Editing a minibinder against a SKP1-like protein

The target is a SKP1-like protein from asterids.

Target sequence: MITLKSSDNEIFEVEKVVAIESQKIKQMIEDDWTKTTIPLSDIPSKILVKVIEYCKKHVESSKAGVANKDVEDDLKSFDAHFLKVHDTTLFHLVFAANYLNIKSLLDLTLKQAAEILRRRRLEEFREIYEHLE

Starting binder sequence: RRAFVRSLIEIFRKLVEALPRELGVPDSEEIRRIAREFSERMRSRSENDEDDRDDMMREFFEGLIEVVEIMEEEPRRRRRRRRRRDR

Modelled complex:
């Protein structure tokens, strides 16, 4: 089990196989194998919960076998539902995925971010930006 | 913080690279220039230690919107130019 600590000091315990979906966390563990708590000072707990949900689902699906059509369809449904968030949350997830170096999450969220940028003007982004903090 | 600036530059570049593919529009030199200029401005700010995170986030979104506007304008410019030539 790996302990993750959010920027607002919430504690999350996750299996190591889930945590190392993040290449950043994987590297931190490899750099100090005695480390049991990984501080994530730039990721709020509300965002970290969603990142962990994503990683857990994708690890679970990988174990079940990606060639299974039912598993593939379930994962597609999960990803589609996962993206149904406020635009503010979506951009938080982009930054979190990039910081944590989670390629699949970054690709998924960047695709959605492109759609948001297509729809919005700068004034609308001020609202999003101000709510990021 | 250097990690924040690094994240901004990386995300900006990745979004600029993904947008033509996701939106179905051609890439352009203008867009690549904007990405290079953004990267240079953010690196310069990091070296000065006086930069406000809010100002960097504003420039981030302003730059992305400029890129989207160029992408939407290129097809319209080409259609308008063809119509003028056909007159």
């Amino acid at each position: 089990m790996i302990t993750l600590k959010s920027s607002d000091n919430e504690i999350f315990e996750v299996e190591k196989v889930v945590a190392i979906e993040s290449q950043k966390i994987k590297q931190m563990i490899e750099d100090d194998w005695t480390k049991t708590t990984i501080p994530l000072s730039d990721i709020p707990s509300k965002i970290l919960v969603k990142v962990i949900e994503y990683c857990k689902k994708h690890v679970e699906s990988s174990k079940a076998g990606v060639a299974n059509k039912d598993v593939e369809d379930d994962l597609k449904s999960f990803d589609a539902h996962f993206l149904k968030v406020h635009d503010t949350t979506l951009f938080h997830l982009v930054f979190a995925a990039n910081y944590l170096n989670i390629k699949s999450l970054l690709d998924l969220t960047l695709k959605q971010a492109a759609e948001i940028l297509r729809r919005r003007r700068l004034e609308e982004f001020r609202e999003i930006y101000e709510h990021l903090e | 913080r250097r990690a924040f600036v690094r994240s901004l530059i990386e995300i900006f570049r990745k979004l600029v690279e993904a947008l033509p593919r996701e939106l179905g529009v051609p890439d352009s030199e203008e867009i690549r220039r904007i990405a290079r200029e953004f990267s240079e401005r953010m690196r310069s700010r990091s070296e000065n230690d006086e930069d406000d995170r809010d100002d960097m986030m504003r420039e981030f979104f302003e730059g992305l919107i400029e890129v989207v506007e160029i992408m939407e304008e290129e097809p319209r410019r080409r259609r308008r130019r063809r119509r003028r030539r056909d007159r």

All structures and effects described here come from computational prediction, and binding was never measured.

The first trial makes the edit S7G in the binder's first helix, where Ser7 only grazes the target's Asn98. The edit is predicted to be neutral, so the starting design remains the baseline, the best design so far. Gly7 still grazes Asn98, and farther along the helix the binder's Leu19 gains contact with the target's Leu117. The serine side chain seems to contribute little here.

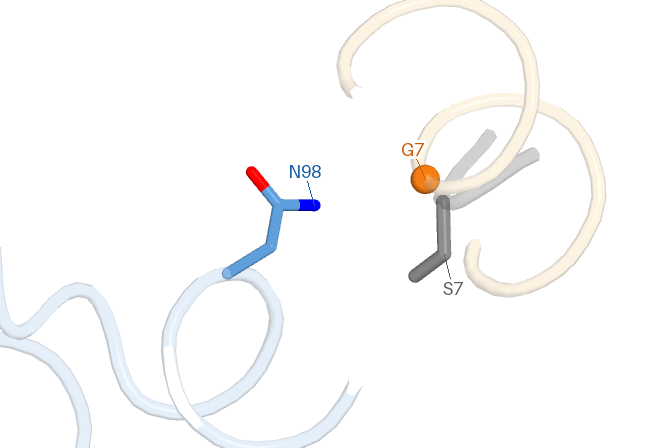
S7G is shown beside the target's Asn98, with the old side chain in gray, the new one in orange and target residues in blue. Here and below, any dashes link polar atoms that lie close in one sampled model; the text counts only contacts that most of the models share.

Trial 2 combines I11F and F61W. Ile11 rests against the target's Val94, Phe95 and Asn98, while Phe61, in the binder's third helix, meets the target's Phe91, Phe125 and Tyr129. The modelled interface deteriorates, and both edits are dropped. The variant has no reliable pose from which to read contacts. Both replacements add bulk at well-packed positions, so crowding is plausible, though either could be responsible.

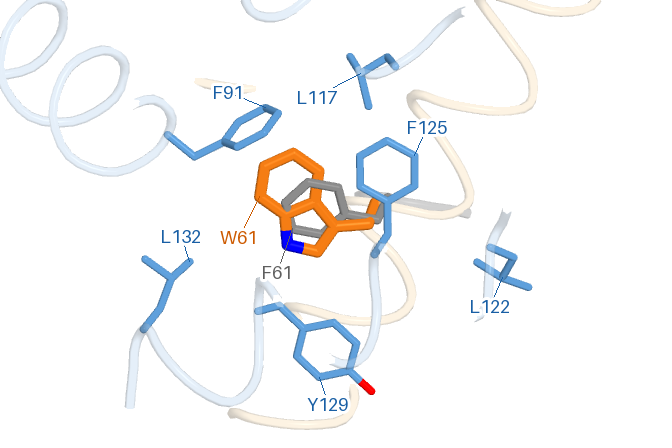
F61W is shown among target residues including Phe91, Phe125 and Tyr129.

Trial 3 introduces D52N, D54R and R58Q in the third helix. Of the old residues, only Asp54 has a steady contact, against the target's Tyr129. The calculation favors this variant, and it becomes the baseline. None of the new side chains holds a steady contact with the target, so the contacts do not explain the gain. Removing negative charge from this stretch may help, but the edits cannot be weighed separately.

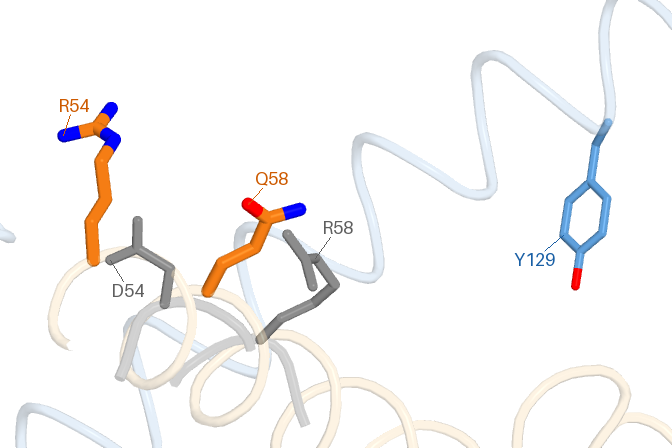
D54R and R58Q are shown near the target's Tyr129.

Next come R53Y, L64K and E72R. Leu64 lies against the target's Leu117, whereas Arg53 and Glu72 merely brush the target's Asp42 and Arg118, respectively. The set is predicted to be strongly deleterious and is discarded. No binding pose can be assigned with confidence. Lysine at 64 would bring a charge into a hydrophobic contact, and arginine at 72 could repel Arg118, although neither explanation is tested alone.

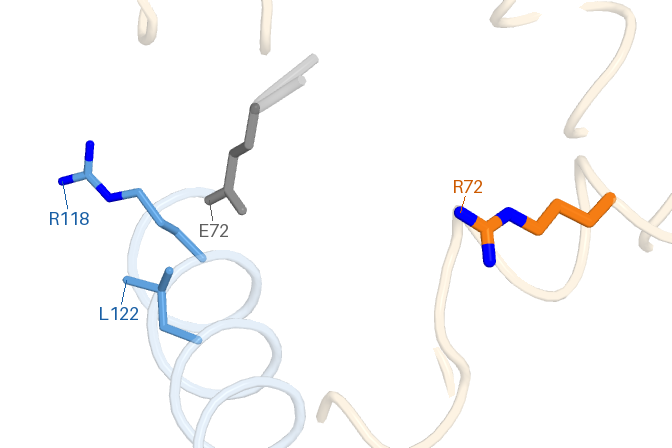
E72R is shown near the target's Arg118 and Leu122, with the variant superimposed on the baseline's pose.

Trial 5 pairs A3V with L15V. Ala3 lightly touches the target's Asp42, and Leu15 sits against the target's Leu110. The pair is disfavored by the calculation, leaving the baseline unchanged. Both valines retain those contacts, but the binder's Glu10 loses its hydrogen bond to the target's Asn98, and the binder's Lys14 leaves the target's Leu106. Valine is shorter than leucine and less suited to helices than either old residue, so the first helix may settle differently.

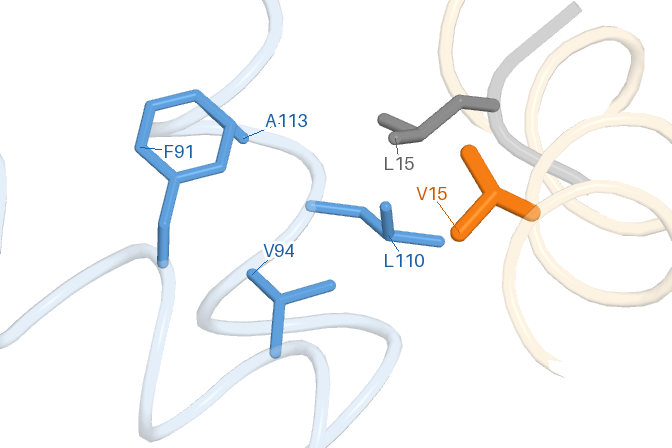
L15V is shown with the target's Phe91, Val94, Leu110 and Ala113.

Trial 6 makes the single edit I11V, at the isoleucine that contacts the target's Val94, Phe95 and Asn98. The modelled interface improves greatly, and Val11 joins the baseline. Valine keeps the same partners while being one carbon smaller. The likely reading is that space here is tight, and that valine supplies hydrophobic contact while letting the helix seat more comfortably. An edit can thus matter a great deal without creating a new contact.

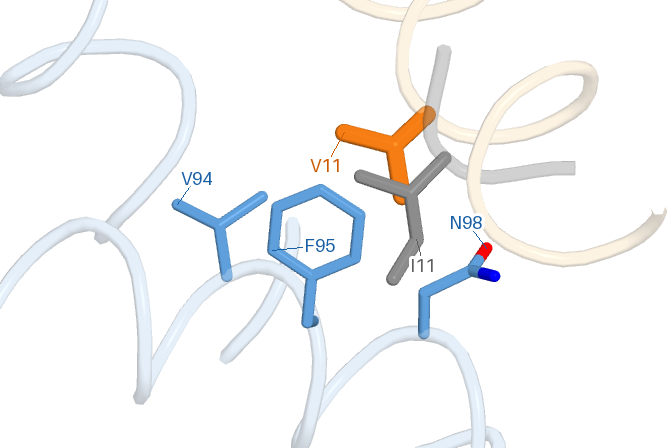
I11V is shown against the target's Val94, Phe95 and Asn98.

Trial 7 applies L8Q, V11A and K14R. On the target, Leu8 contacts Phe95, Val11 contacts Val94, Phe95 and Asn98, and Lys14 hydrogen-bonds to Asn98 while lying along Leu106. The calculation heavily disfavors the combination, and it is not kept. The binder's placement becomes uncertain. A polar glutamine and a small alanine would both thin the hydrophobic cover over Phe95, though the arginine may share the blame.

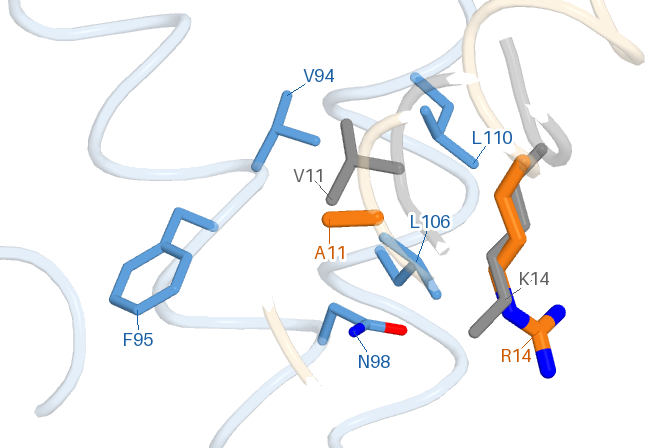
V11A and K14R are shown with the target's Val94, Phe95, Asn98, Leu106 and Leu110.

In trial 8, L8Y alone replaces the leucine that leans on the target's Phe95. The modelled interface deteriorates sharply, so leucine stays. Tyr8 still reaches Phe95, but the binder's Val11 loses the target's Val94, and the binder's Met57 loses Phe95. A new contact between the binder's Leu23 and the target's Ala114 does not compensate. The larger ring probably displaces neighbors on both binder helices that share this patch.

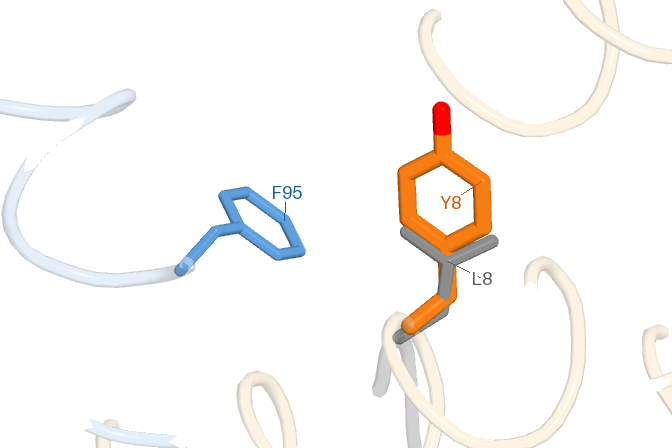
L8Y is shown next to the target's Phe95.

Trial 9 tests L23V, where the leucine rests on the target's Arg118. This edit is predicted to be deleterious and is set aside. Val23 keeps the Arg118 contact, while elsewhere the binder's Lys14 gains the target's Leu110 and the binder's Ser7 loses the target's Phe95. Arginine offers a long nonpolar stem to pack against, and a shorter side chain may cover it less well, shifting the helix.

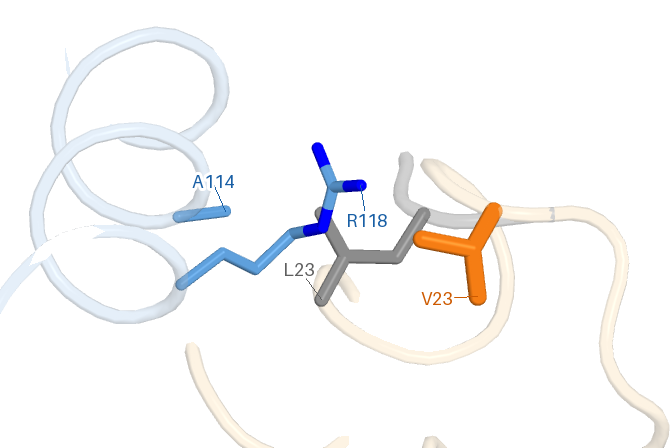
L23V is shown with the target's Ala114 and Arg118.

Trial 10 makes the edit E50I at a glutamate with no lasting target contact. The calculation is essentially indifferent, and the baseline stands. Ile50 grazes the target's Glu133, the binder's Arg54 packs against that glutamate and forms a salt bridge with it, and the binder's Leu23 gains the target's Ala114. A salt bridge at an exposed edge may be worth little because water competes for both charges.

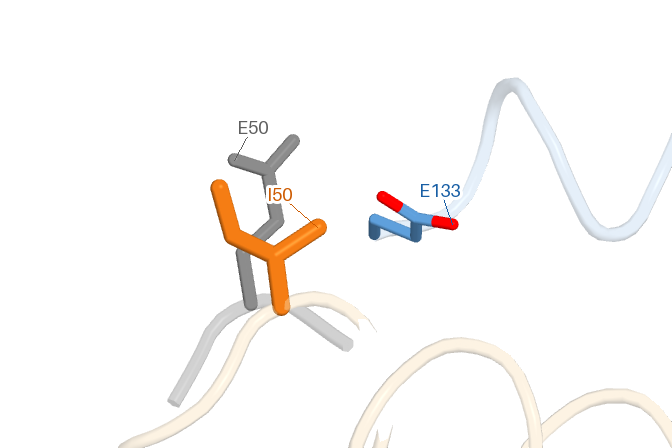
E50I is shown near the target's Glu133.

L19M and V68L come together in trial 11. Leu19 contacts the target's Ala114 and Leu117, and Val68 meets Leu117 from the binder's third helix. The pair is strongly disfavored by the calculation, and neither edit is retained. Met19 now only skims its partners, while Leu68 touches Leu117 and extends to the target's Arg118. Flexible methionine may fill the site poorly, or the larger residue at 68 may push it away.

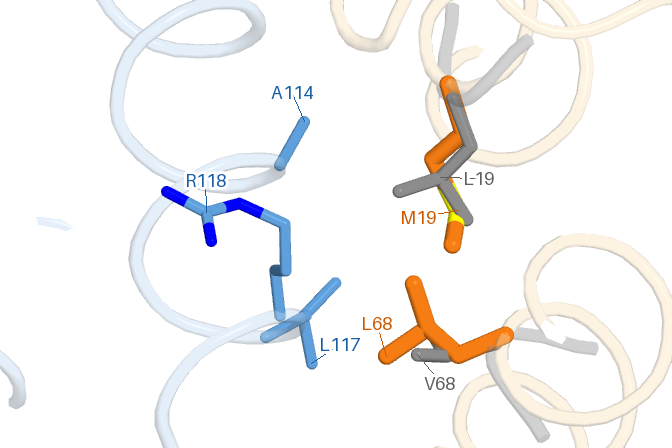
L19M and V68L are shown around the target's Ala114, Leu117 and Arg118.

Trial 12 combines S7D and E62D. In the current baseline, Ser7 rests on the target's Phe95 and Glu62 on the target's Leu122. The modelled interface deteriorates, and the baseline is kept. Asp62 maintains its contact, but Asp7 makes only glancing contact with the target's Phe95, Asn98 and Tyr99. A carboxylate beside an aromatic patch is probably unwelcome, and aspartate is also a weak helix former, which could count against both edits.

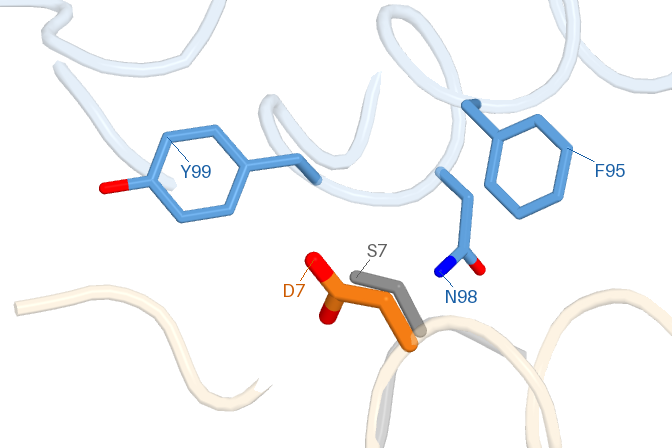
S7D is shown with the target's Phe95, Asn98 and Tyr99.

Trial 13 edits opposite ends of the first helix with A3R and L23F. Ala3 just reaches the target's Asp42, and Leu23 lies on the target's Arg118. The pair is predicted to be beneficial, and both edits enter the baseline. Arg3 forms a salt bridge with Asp42 and hydrogen-bonds to the target's Ser41 and Tyr99. Phe23 stays on Arg118, and the binder's Glu22 gains a hydrogen bond to that arginine involving the backbone. Arginine suits the polar, acidic site, and an aromatic ring offers Arg118 a broad face, so either or both may account for the gain.

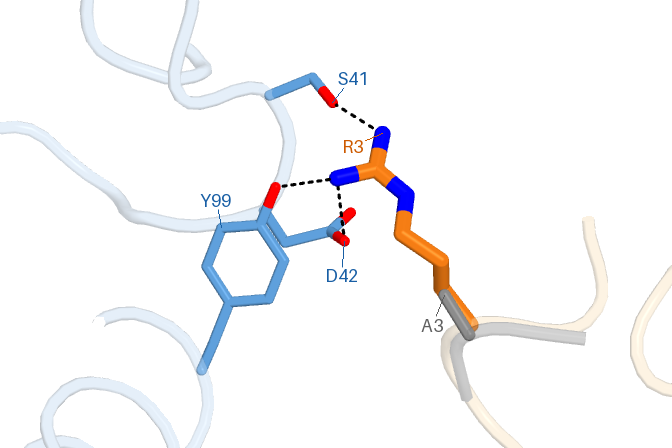
A3R is shown with the target's Ser41, Asp42 and Tyr99.

Trial 14 tests I65F, at an isoleucine that contacts the target's Leu122 and Phe125. The modelled interface is about as good as before, so the edit is not adopted. Phe65 keeps those partners and also reaches the target's Leu117, Arg120 and Arg121. There is evidently room for a ring here, but touching more of the target brings no predicted advantage.

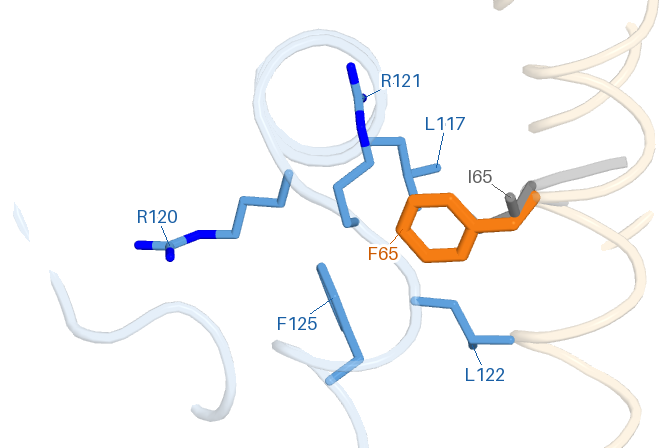
I65F is shown among the target's Leu117, Arg120, Arg121, Leu122 and Phe125.

Trial 15 repeats I65F alongside R2A and R79A. Ile65 contacts the target's Leu122 and Phe125, while neither arginine steadily touches the target. The calculation disfavors this variant, which is dropped. Phe65 makes the same broad contacts as before, and the alanines make no lasting ones. Since I65F alone is neutral, the loss probably involves removing one or both arginines, for reasons the contacts do not reveal.

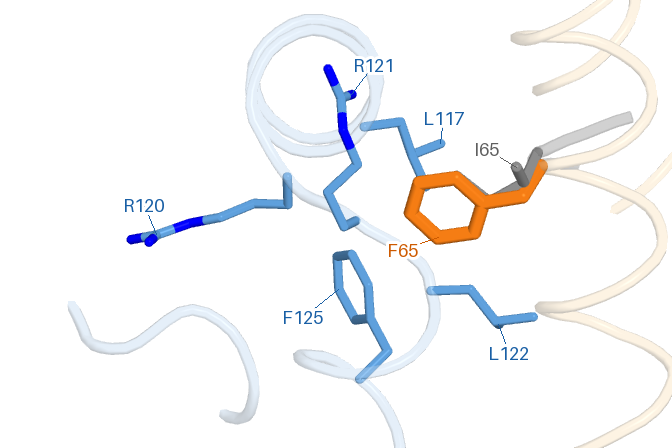
I65F is shown with the target's Leu117, Leu122, Phe125 and nearby Arg120 and Arg121.

Trial 16 brings F60I, E62Q and I65V to the third helix. The old residues touch the target's Phe95 (from Phe60), Leu122 (from Glu62), and Leu122 and Phe125 (from Ile65). The modelled interface deteriorates severely, and all three edits are rejected. The prediction yields no dependable pose. Shrinking two hydrophobic side chains at once may leave gaps against the target, although no single edit can be blamed.

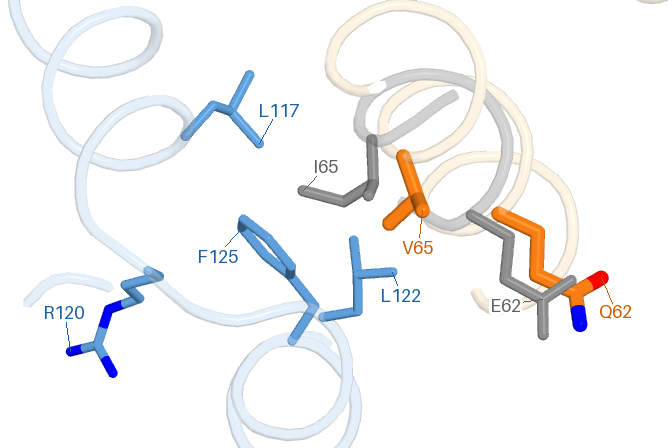
I65V and E62Q are shown near the target's Leu117, Arg120, Leu122 and Phe125.

Trial 17 makes the edits F4L, R54M and M57R. Phe4 grazes the target's Glu133, Arg54 grazes its Tyr129 and Glu130, and Met57 packs against its Phe95, Tyr129 and Leu132. The combination is predicted to be deleterious and is not carried forward. Leu4 has no steady contact, while Met54 packs against Tyr129 and Glu130. Arg57 touches Leu132, hydrogen-bonds to its backbone and forms a salt bridge with Glu133, but gives up Phe95 and Tyr129. These polar gains may not repay the lost aromatic packing.

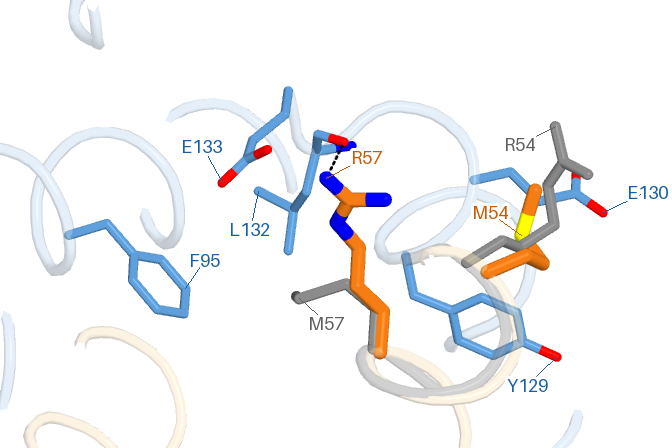
M57R and R54M are shown with the target's Phe95, Tyr129, Glu130, Leu132 and Glu133.

Trial 18 joins E10Q and D51L with I65F. Glu10 hydrogen-bonds to the target's Asn98, Asp51 has no steady partner, and Ile65 meets the target's Leu122 and Phe125. The predicted effect is neutral, and the baseline holds. Gln10 preserves the hydrogen bond, suggesting that it does not need a charge. Leu51 makes no steady contact, and Phe65 spreads as before. The binder's Arg53 and Arg54 also gain the target's Leu132, and Arg54 its Glu130, without apparent benefit.

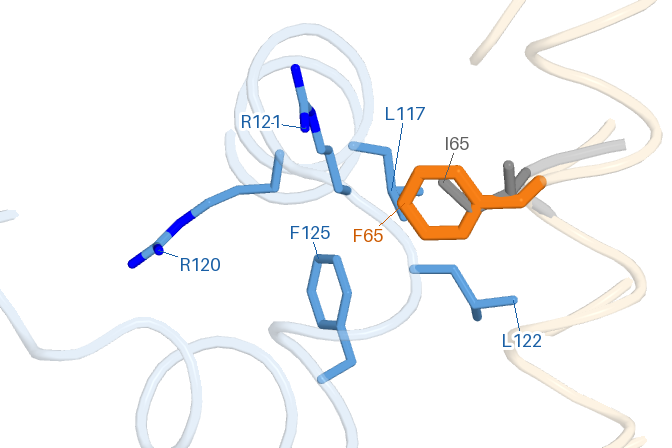
I65F is shown beside the target's Leu117, Arg120, Arg121, Leu122 and Phe125.

Trial 19 combines F4Y, V11S and V68M. Phe4 and Val68 lightly touch the target's Glu133 and Leu117, respectively, while Val11 sits against its Val94, Phe95 and Asn98. The set is strongly disfavored by the calculation and is discarded. No trustworthy pose emerges. Serine would replace valine's hydrophobic surface with a small polar group, making it a likely culprit, though the other edits may contribute.

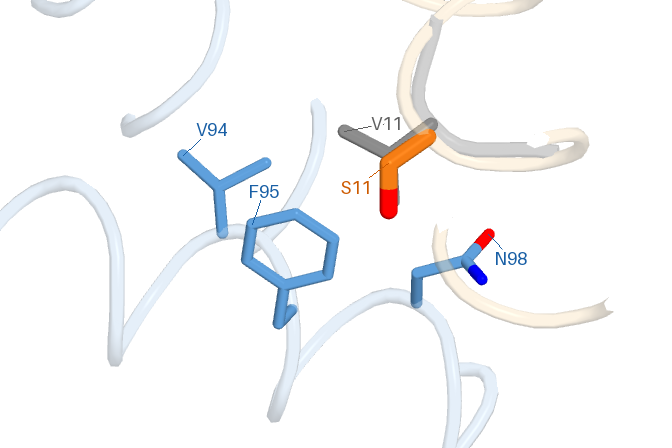
V11S is shown with the target's Val94, Phe95 and Asn98, with the variant superimposed on the baseline's pose.

The best design overall is the baseline from trial 13, carrying A3R, I11V, L23F, D52N, D54R and R58Q. Its interface is confidently modelled and is predicted to be far better than the starting one. In this model, the binder's Gln58 also packs against the target's Tyr129 and hydrogen-bonds to it.

Final binder sequence: RRRFVRSLIEVFRKLVEALPREFGVPDSEEIRRIAREFSERMRSRSENDEDNRRDMMQEFFEGLIEVVEIMEEEPRRRRRRRRRRDR

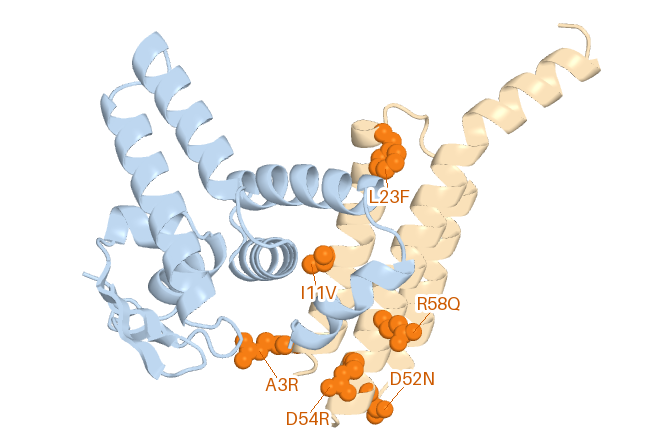
The whole final complex is shown with the target in pale blue, the binder in pale orange and the side chains that differ from the start as orange spheres.

For this target, the predictions favor a closely fitted hydrophobic face built from two binder helices. The target's Phe95 is central, surrounded by the binder's Ser7, Leu8, Val11, Met57 and Phe60. Size matters here: valine is much preferred to isoleucine at 11, and leucine to tyrosine at 8. The binder's Leu15, Leu19 and Leu64 cover the target's Leu110, Ala114 and Leu117, while its Phe61 and Ile65 meet the surface formed by the target's Phe91, Leu122, Phe125 and Tyr129. Position 65 accepts either isoleucine or phenylalanine.

Around that core, the favored design places arginine at 3 by the target's Asp42, hydrogen-bonding side chains at 10 and 14 by its Asn98, and phenylalanine at 23 against its Arg118, where valine is disfavored. Mostly on the evidence of combined edits, the predictions argue against charged or polar replacements in the hydrophobic face, against a residue at 11 that is aromatic or smaller than valine, and against trading core packing for salt bridges at the rim.